Side-chain swaps in a minibinder for a nitrite reductase subunit

The target is the small subunit of assimilatory nitrite reductase [NAD(P)H] from Paenibacillaceae.

Target sequence: MLHPVAEQLVCFYEIGNIDDFPKKVGRVVCVEETEVALFRLDDDQFYAVANRNPHPRGGTLVDGIVSDLFLYDPLYDWKISLVDGTVQAPDRGQVEVYPVVVEGKTVKLGLPACDNFLS

Starting binder sequence: MSEEELREEFARLFEQFSDNYEDFKELLEDAGAETPSELIEIVDERGDEELFERYLRIKRRQLRYLHRLIRIAEELAAQ

In silico complex, binder last:
């Protein structure tokens, strides 16, 4: 175990079964008052981002179109990486991304709220 | 839905999507914009929130048609 890199804790929450999530369609998931846009791609790969559009005029992200690990936001056609949340040039911005794991058929969402572990 | 029903629905939705896309192009031209980003800049410069509401209405319709088309395509591929 590499103990010097465990400075940030992530808590995983069960959010459903794989079969609850159609491919290529966003779903809103709310856990611990965090609203997340969840996207299932062609297999059991899931990507999760904060459901808040980084564009100055705001909005959500869940209704965007996913293609090749990118999310095209629903209103402004900004291209956002599902992997790291960066808005691609020529636009600028950042969206928080969250890890998603699949264990058997169970889908779990990771949130960084586990800092309370030491409290 | 049968494959024939899915293909017929896809064709109908694609026609509606295409009509809405023409409305979108007309909105951009009427505003003097070549892109959505330019239209939004014009909205911001003029404070023309009515133009922005029209833009949002058309974009939301576009997304509804796209999502329906994608789901039909996914279902056909699974056949």
């Amino acid at each position: 175990m590499l103990h010097p890199v465990a400075e940030q804790l992530v808590c995983f929450y069960e959010i459903g079964n794989i079969d609850d999530f159609p491919k290529k369609v966003g779903r809103v998931v709310c856990v611990e008052e965090t609203e997340v846009a969840l996207f299932r791609l062609d297999d059991d790969q899931f990507y999760a981002v904060a459901n808040r559009n980084p564009h100055p005029r705001g909005g959500t992200l869940v209704d965007g179109i996913v293609s090749d690990l990118f999310l095209y936001d629903p209103l402004y056609d900004w291209k956002i990486s599902l992997v790291d949340g960066t808005v691609q040039a020529p636009d600028r911005g950042q969206v928080e991304v969250y890890p998603v794991v699949v264990e058997g058929k169970t889908v779990k969402l990771g949130l960084p709220a586990c800092d309370n572990f030491l409290s | 839905m049968s494959e024939e029903e899915l293909r017929e629905e896809f064709a109908r939705l694609f026609e509606q999507f295409s009509d809405n896309y023409e409305d979108f192009k007309e909105l951009l031209e009427d505003a003097g914009a070549e892109t959505p980003s330019e239209l939004i800049e014009i909205v911001d410069e003029r404070g023309d929130e009515e133009l922005f509401e029209r833009y949002l209405r058309i974009k939301r319709r576009q997304l509804r048609y796209l999502h329906r088309l994608i789901r039909i395509a996914e279902e056909l591929a699974a056949q």

All structures and binding outcomes here are computed predictions, and none has been measured in an experiment.

Round 1. With the starting design as the reference, what does L63V in the binder's third helix do? Result: it gives a better predicted binder and becomes the reference. The leucine rests against the target's I65 and P74, whereas valine keeps P74 and trades I65 for the target's D63. A shorter hydrophobic side chain may fit more comfortably between these loops.

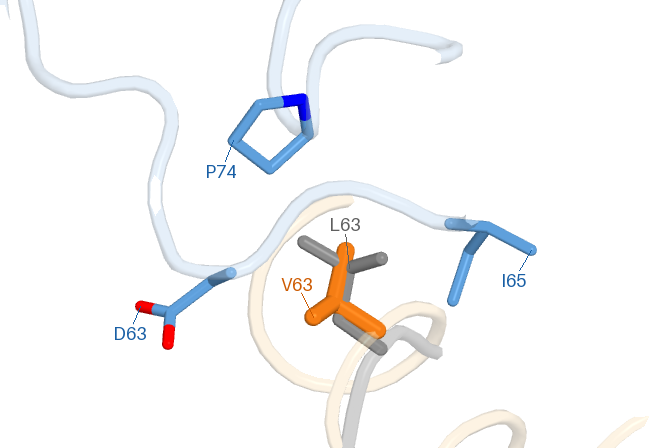
L63V beside target D63, I65 and P74, with the old side chain in gray, the new one in orange and target residues in blue. These views use one predicted model apiece and draw its polar contacts as dashes; a bond that most other predictions lack is treated as absent in the text.

Round 2. How does Y55H, also in helix 3, fare? Result: it scores below the reference and is dropped. Both rings hydrogen-bond to the backbone of target L75, but only tyrosine also lies against that residue. The smaller, more polar histidine probably covers the leucine less well. Elsewhere, binder I40 loses touch with the target's H55, and binder H67 with target I65.

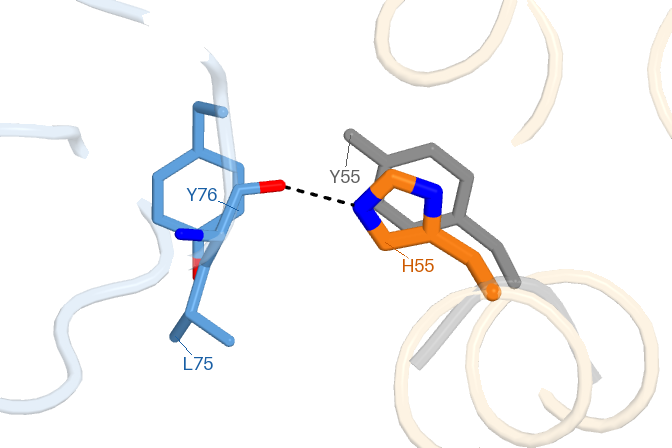
Y55H with target L75 and Y76.

Round 3. What happens with D44N + I70P, in helices 2 and 3 respectively? Result: the predicted effect is strongly negative, and the reference stays. The model cannot place this variant reliably on the target. Asparagine lacks the charge behind D44's salt bridge to target R57, while proline replaces an isoleucine that covers target I65 and tends to break helices. Either swap could be responsible.

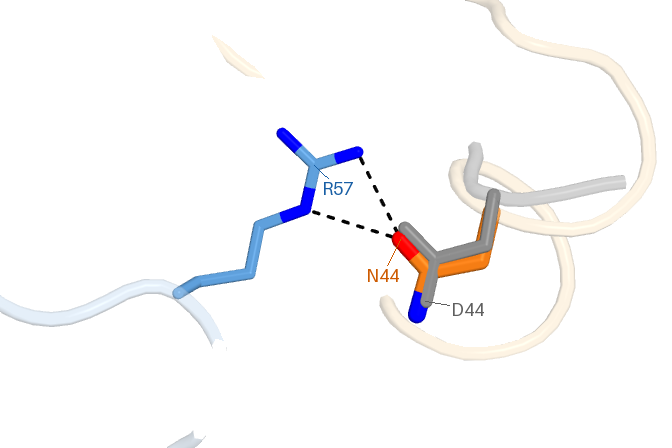
D44N next to target R57.

Round 4. What comes of E49H + E74R, toward opposite ends of helix 3? Result: the variant is a far poorer predicted binder and is set aside. In the reference, E49 forms a salt bridge with target R57, and E74 with target K24. Histidine is mostly neutral, and arginine brings positive charge toward a lysine. No dependable binding position emerges, plausibly because charge pairing is lost, though the swaps cannot be judged separately.

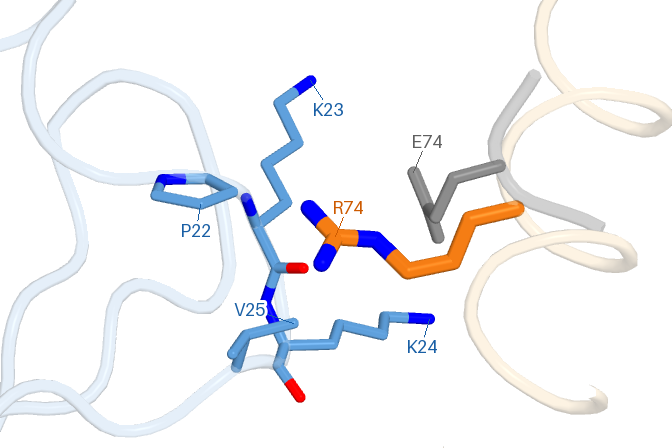
E74R near target P22, K23, K24 and V25, with the variant laid onto the reference's pose.

Round 5. How does the helix 3 swap H67Y compare? Result: it scores far below the reference and is not kept. Histidine hydrogen-bonds to the backbone of target D63 and leans on I65. Tyrosine touches target V25, D63 and I65 and hydrogen-bonds to the backbones of G26, V62 and G64, while binder I40 parts from target H55. These richer contacts do not explain the drop, although the larger ring may be hard to accommodate.

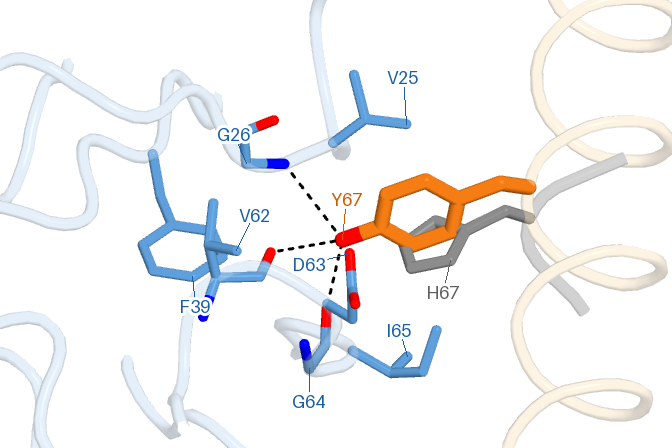
H67Y among target V25, G26, V62, D63, G64 and I65.

Round 6. What does D44A + E49K, spanning helices 2 and 3, do? Result: predicted binding is much poorer, so the reference holds. Both original acids form salt bridges with target R57. Alanine removes one negative charge and lysine reverses the other, and the binder's placement becomes uncertain. The arginine seems to need acidic partners, but this pair does not show which matters more.

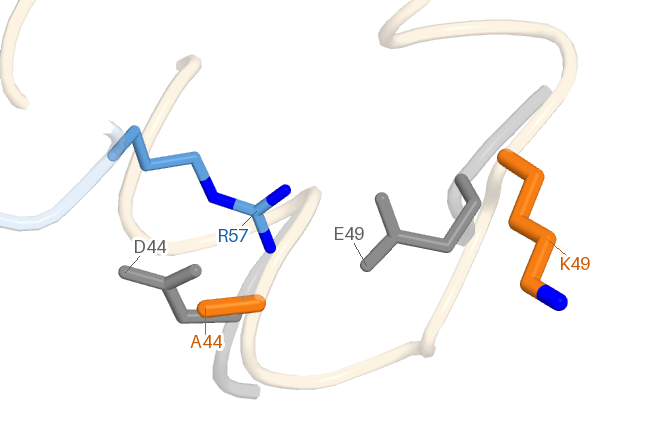
D44A + E49K around target R57, with the variant laid onto the reference's pose.

Round 7. What follows from E49A + K59R, both in helix 3? Result: the predicted effect is heavily negative, and the pair is discarded. Alanine cannot continue E49's salt bridge to target R57. Binder K59 lies along target L75 and pairs with D77, on a strand; arginine preserves that charge but has a broader tip. With no trustworthy model of the complex, the cause could be the lost acid, the changed shape or both.

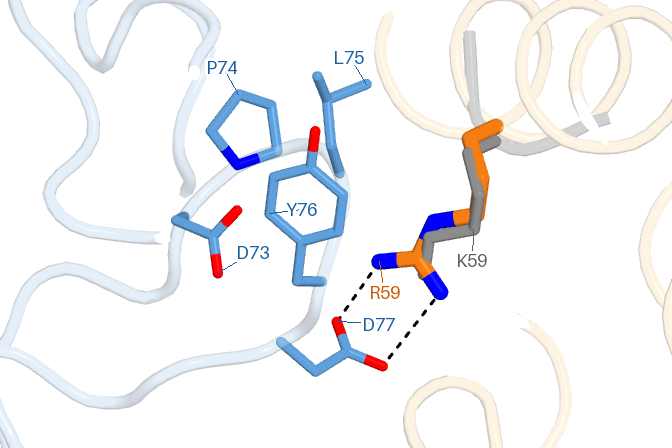
K59R near target P74, L75, Y76 and D77.

Round 8. And what about K59E on its own? Result: this is a much poorer predicted binder, and the reference is unchanged. Lysine offers a hydrocarbon stem to target L75 and a positive tip to D77. Glutamate is shorter and would face D77 with a like charge. Repulsion and the lost salt bridge are likely reasons why the model finds no convincing way to dock it.

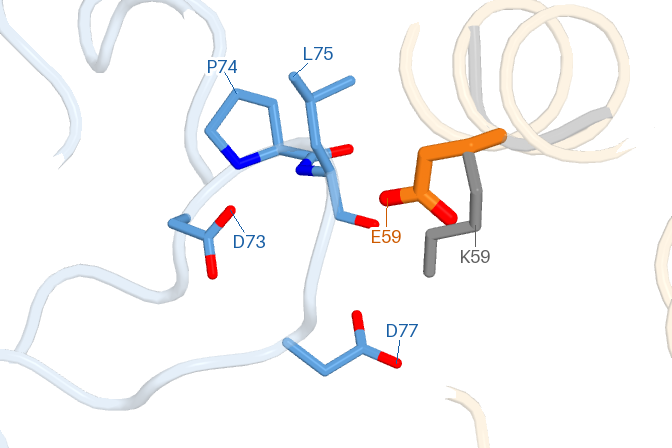
K59E near target P74, L75 and D77, with the variant laid onto the reference's pose.

Round 9. What is the effect of Y55F in helix 3? Result: the variant falls far below the reference in score and is dropped. Phenylalanine still contacts target L75 and adds Y76, but without a hydroxyl it loses the hydrogen bond to the L75 backbone. Binder F52 also separates from target Y76, I40 from target H55, and H67 from target I65. Together with round 2, this suggests that the position needs both the ring's coverage and the hydrogen bond.

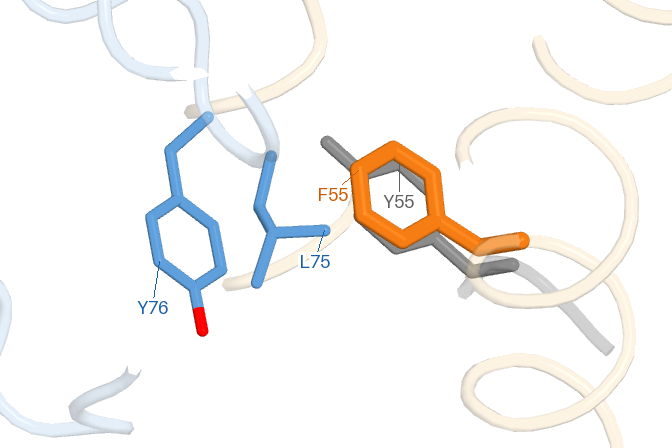
Y55F with target L75 and Y76.

Round 10. How does I40R + F52L, in helices 2 and 3, turn out? Result: predicted binding worsens sharply, and neither swap is kept. In the reference, I40 sits against target H55 and Y76, and F52 against R57 and Y76. The variant puts a charge into this hydrophobic cluster and removes an aromatic ring, and it cannot be positioned with confidence. Either change might unsettle the packing around Y76.

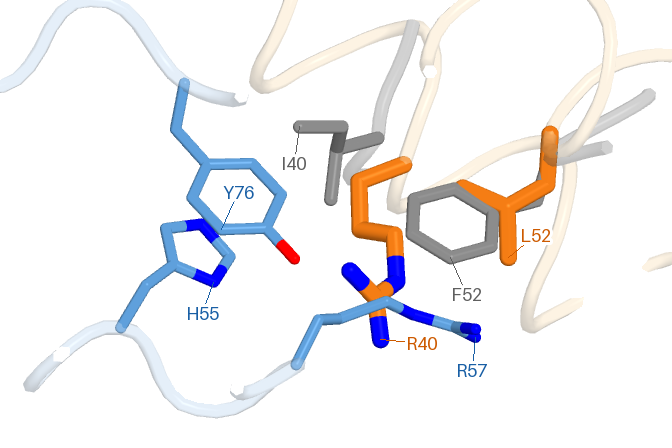
I40R + F52L near target H55, R57 and Y76, with the variant laid onto the reference's pose.

Round 11. What does F52V do alone? Result: it makes a far poorer predicted binder, leaving the reference in place. Phenylalanine spans target R57 and Y76 with a flat face suited to both arginine and aromatic neighbors. Valine is probably too short to bridge them, and the model settles on no reliable arrangement of the two proteins.

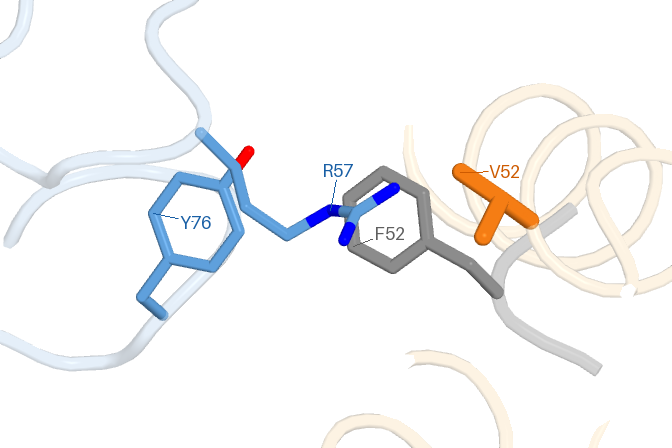
F52V beside target R57 and Y76.

Round 12. What comes of H67N in helix 3? Result: the predicted effect is positive, and this design, carrying L63V + H67N, becomes the reference. Asparagine keeps histidine's hydrogen bond to the backbone of target D63 but gives up the contact with I65. Binder I40 also leaves target H55, so losing these contacts need not be harmful in itself. The contacts alone do not account for the gain, but alongside H67Y it suggests that a compact polar group suits this spot.

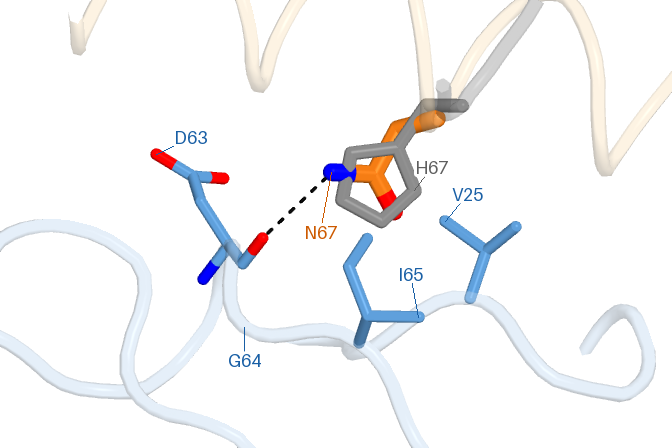
H67N with target V25, D63, G64 and I65.

Round 13. How does V43Q in helix 2 fare? Result: it scores well below the reference, by a wide margin, and is rejected. Valine only grazes target R57, yet with glutamine the bound position becomes doubtful. So slight a contact does not explain the loss. The longer, polar side chain may crowd R57 or disturb the packing of the binder's own helices.

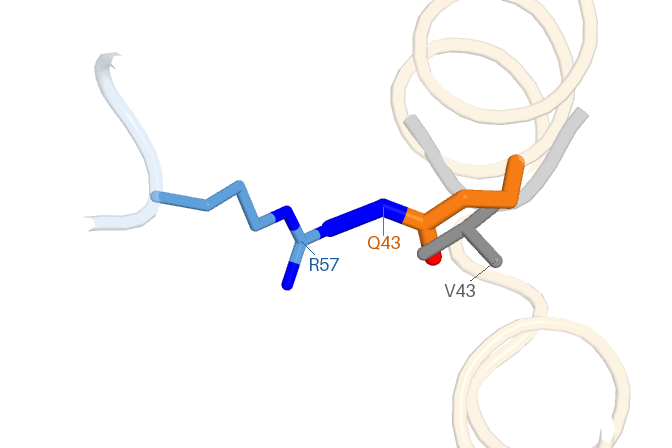
V43Q next to target R57.

Round 14. What happens when F52L is made by itself? Result: the predicted effect is strongly negative, so F52 stays. Leucine still meets target R57 but no longer reaches Y76. This swap is thus enough for a large drop without I40R, at least in the current reference. With valine also faring badly, hydrophobicity alone appears insufficient, and the ring's size and shape seem to matter.

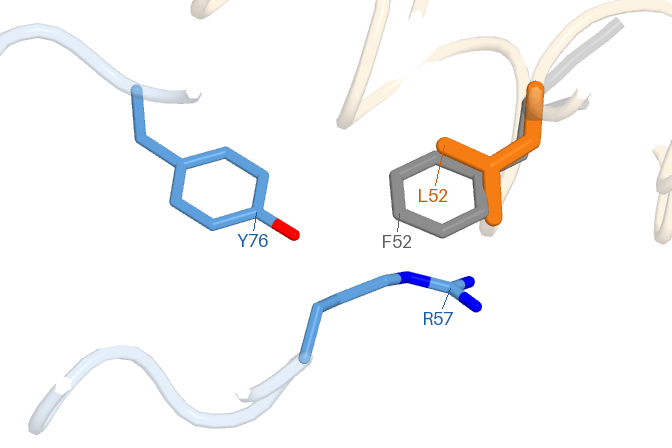
F52L beside target R57 and Y76.

Round 15. What does V43T + L56H, in helices 2 and 3, bring? Result: the pair yields a much poorer predicted binder and is not carried forward. V43 brushes target R57, and L56 makes a hydrophobic contact with target L75. Both replacements are more polar, and the modelled complex is too uncertain to show their contacts. Poorer coverage of L75 is one possible cause, but round 13 shows that position 43 is sensitive too.

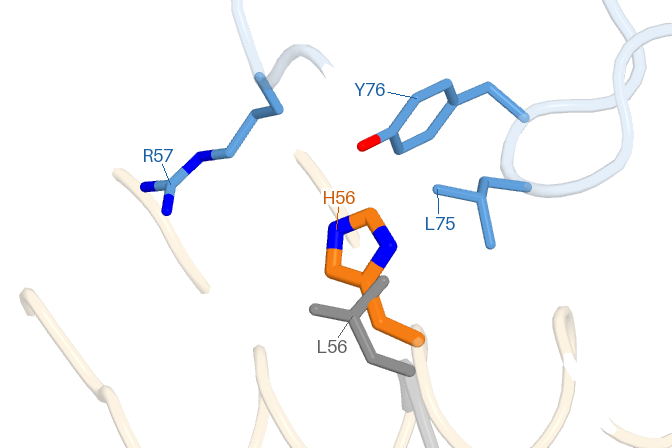
L56H near target R57, L75 and Y76, with the variant laid onto the reference's pose.

Round 16. How does Y55H behave now that the binder carries N67? Result: it scores far below the reference, and tyrosine remains. As in round 2, histidine retains the hydrogen bond to the backbone of target L75 but loses the close packing against that residue. Seeing this in both backgrounds supports the inference that the hydrogen bond is not enough.

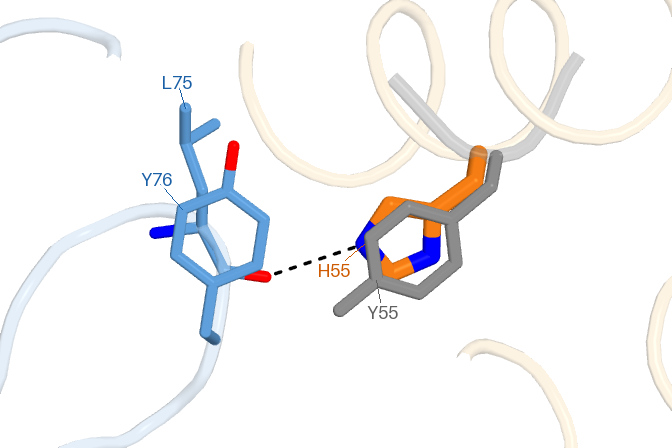
Y55H with target L75 and Y76.

Round 17. What is the effect of E74N, near the end of helix 3? Result: predicted binding is about the same, and the reference is retained. Glutamate lies against target K24 and forms a salt bridge with it, whereas asparagine hydrogen-bonds to the backbone of target K23. Binder I70 moves from target I65 to K24, and binder R71 picks up target V25. The salt bridge appears replaceable, perhaps because the new contacts compensate.

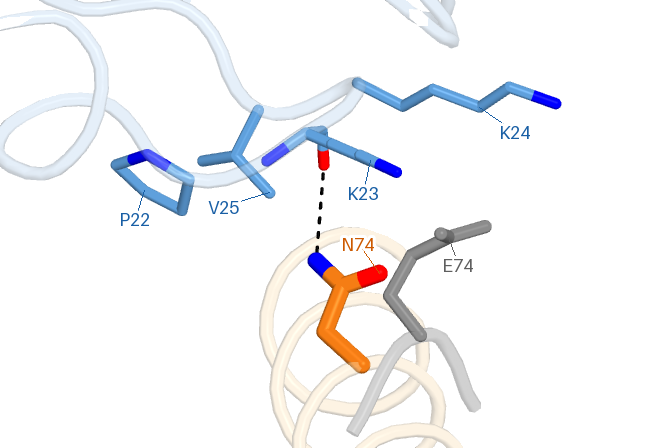
E74N beside target P22, K23, K24 and V25.

Round 18. How does K59Q + L66M, both in helix 3, compare? Result: the variant is a far poorer predicted binder and is set aside. Glutamine lacks the charge that pairs K59 with target D77, and methionine puts a more flexible chain where L66 meets target I65. The model offers no credible docking. A lost salt bridge would fit the K59E outcome, but a contribution from L66M cannot be excluded.

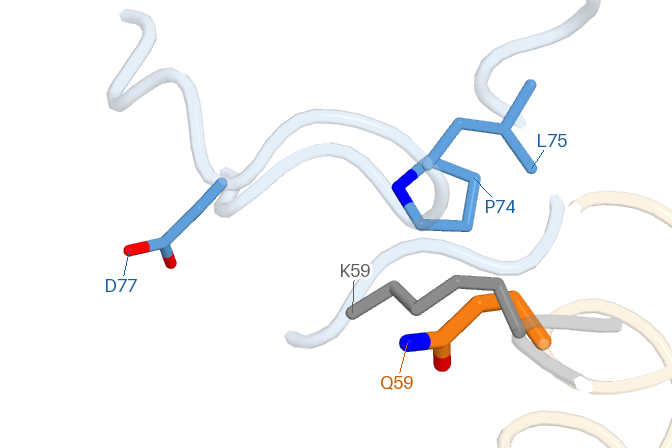
K59Q near target P74, L75 and D77.

Round 19. What follows from S37R + V63A, in helices 2 and 3? Result: it scores above the reference and takes its place. Serine has no consistent contact with the target, while arginine reaches D91, in a loop, and forms a salt bridge. Alanine only skims the target's D63 and P74, where valine sits snugly. The new charge pair is a plausible source of the gain, as is reduced bulk at position 63, but neither swap is tested alone.

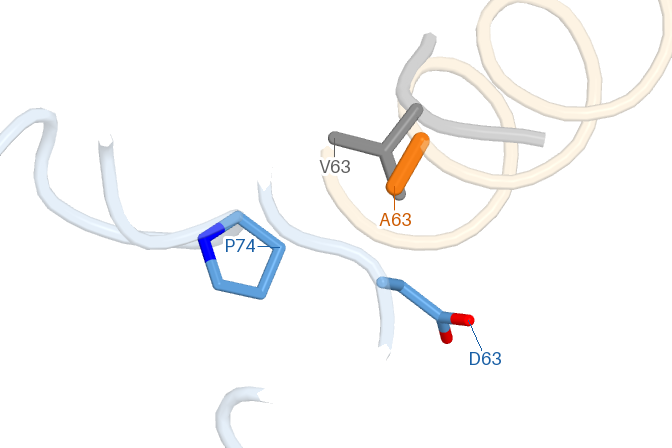
V63A beside target D63 and P74.

The best design overall comes from round 19 and differs from the start by S37R + L63A + H67N. It is a far better predicted binder than the starting design, and its interface is modelled with confidence.

Final binder sequence: MSEEELREEFARLFEQFSDNYEDFKELLEDAGAETPRELIEIVDERGDEELFERYLRIKRRQARYLNRLIRIAEELAAQ

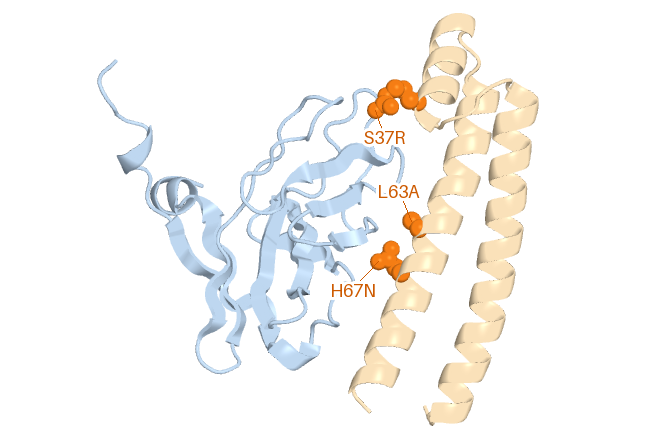
The whole final complex, with the target in pale blue, the binder in pale orange and the side chains that differ from the start as orange spheres.

What does this target want from a binder? The predictions favor close hydrophobic and aromatic packing on its L75 and Y76 loop. Binder position 52 does best with phenylalanine, spanning target R57 and Y76, and position 55 with tyrosine, which both covers L75 and hydrogen-bonds to its backbone. Binder I40 and L56 complete this patch, and L66 and I70 cover target I65, although these four are only changed in paired swaps.

Around that patch, the predictions favor complementary charges: binder D44 and E49 facing target R57, and K59 facing D77. Arginine at 37, reaching target D91, may help as well. The evidence is most direct for K59, since the others are never changed alone. Small side chains are preferred at binder position 63, and a compact hydrogen-bonding one, asparagine, at 67. Position 74 accepts either glutamate or asparagine.

The predictions argue against smaller aliphatic residues at 52, histidine or phenylalanine at 55, an acid at 59, tyrosine at 67 and glutamine in place of V43. Removing the acids around target R57 or putting proline into helix 3 also looks risky, on the weaker evidence of paired swaps.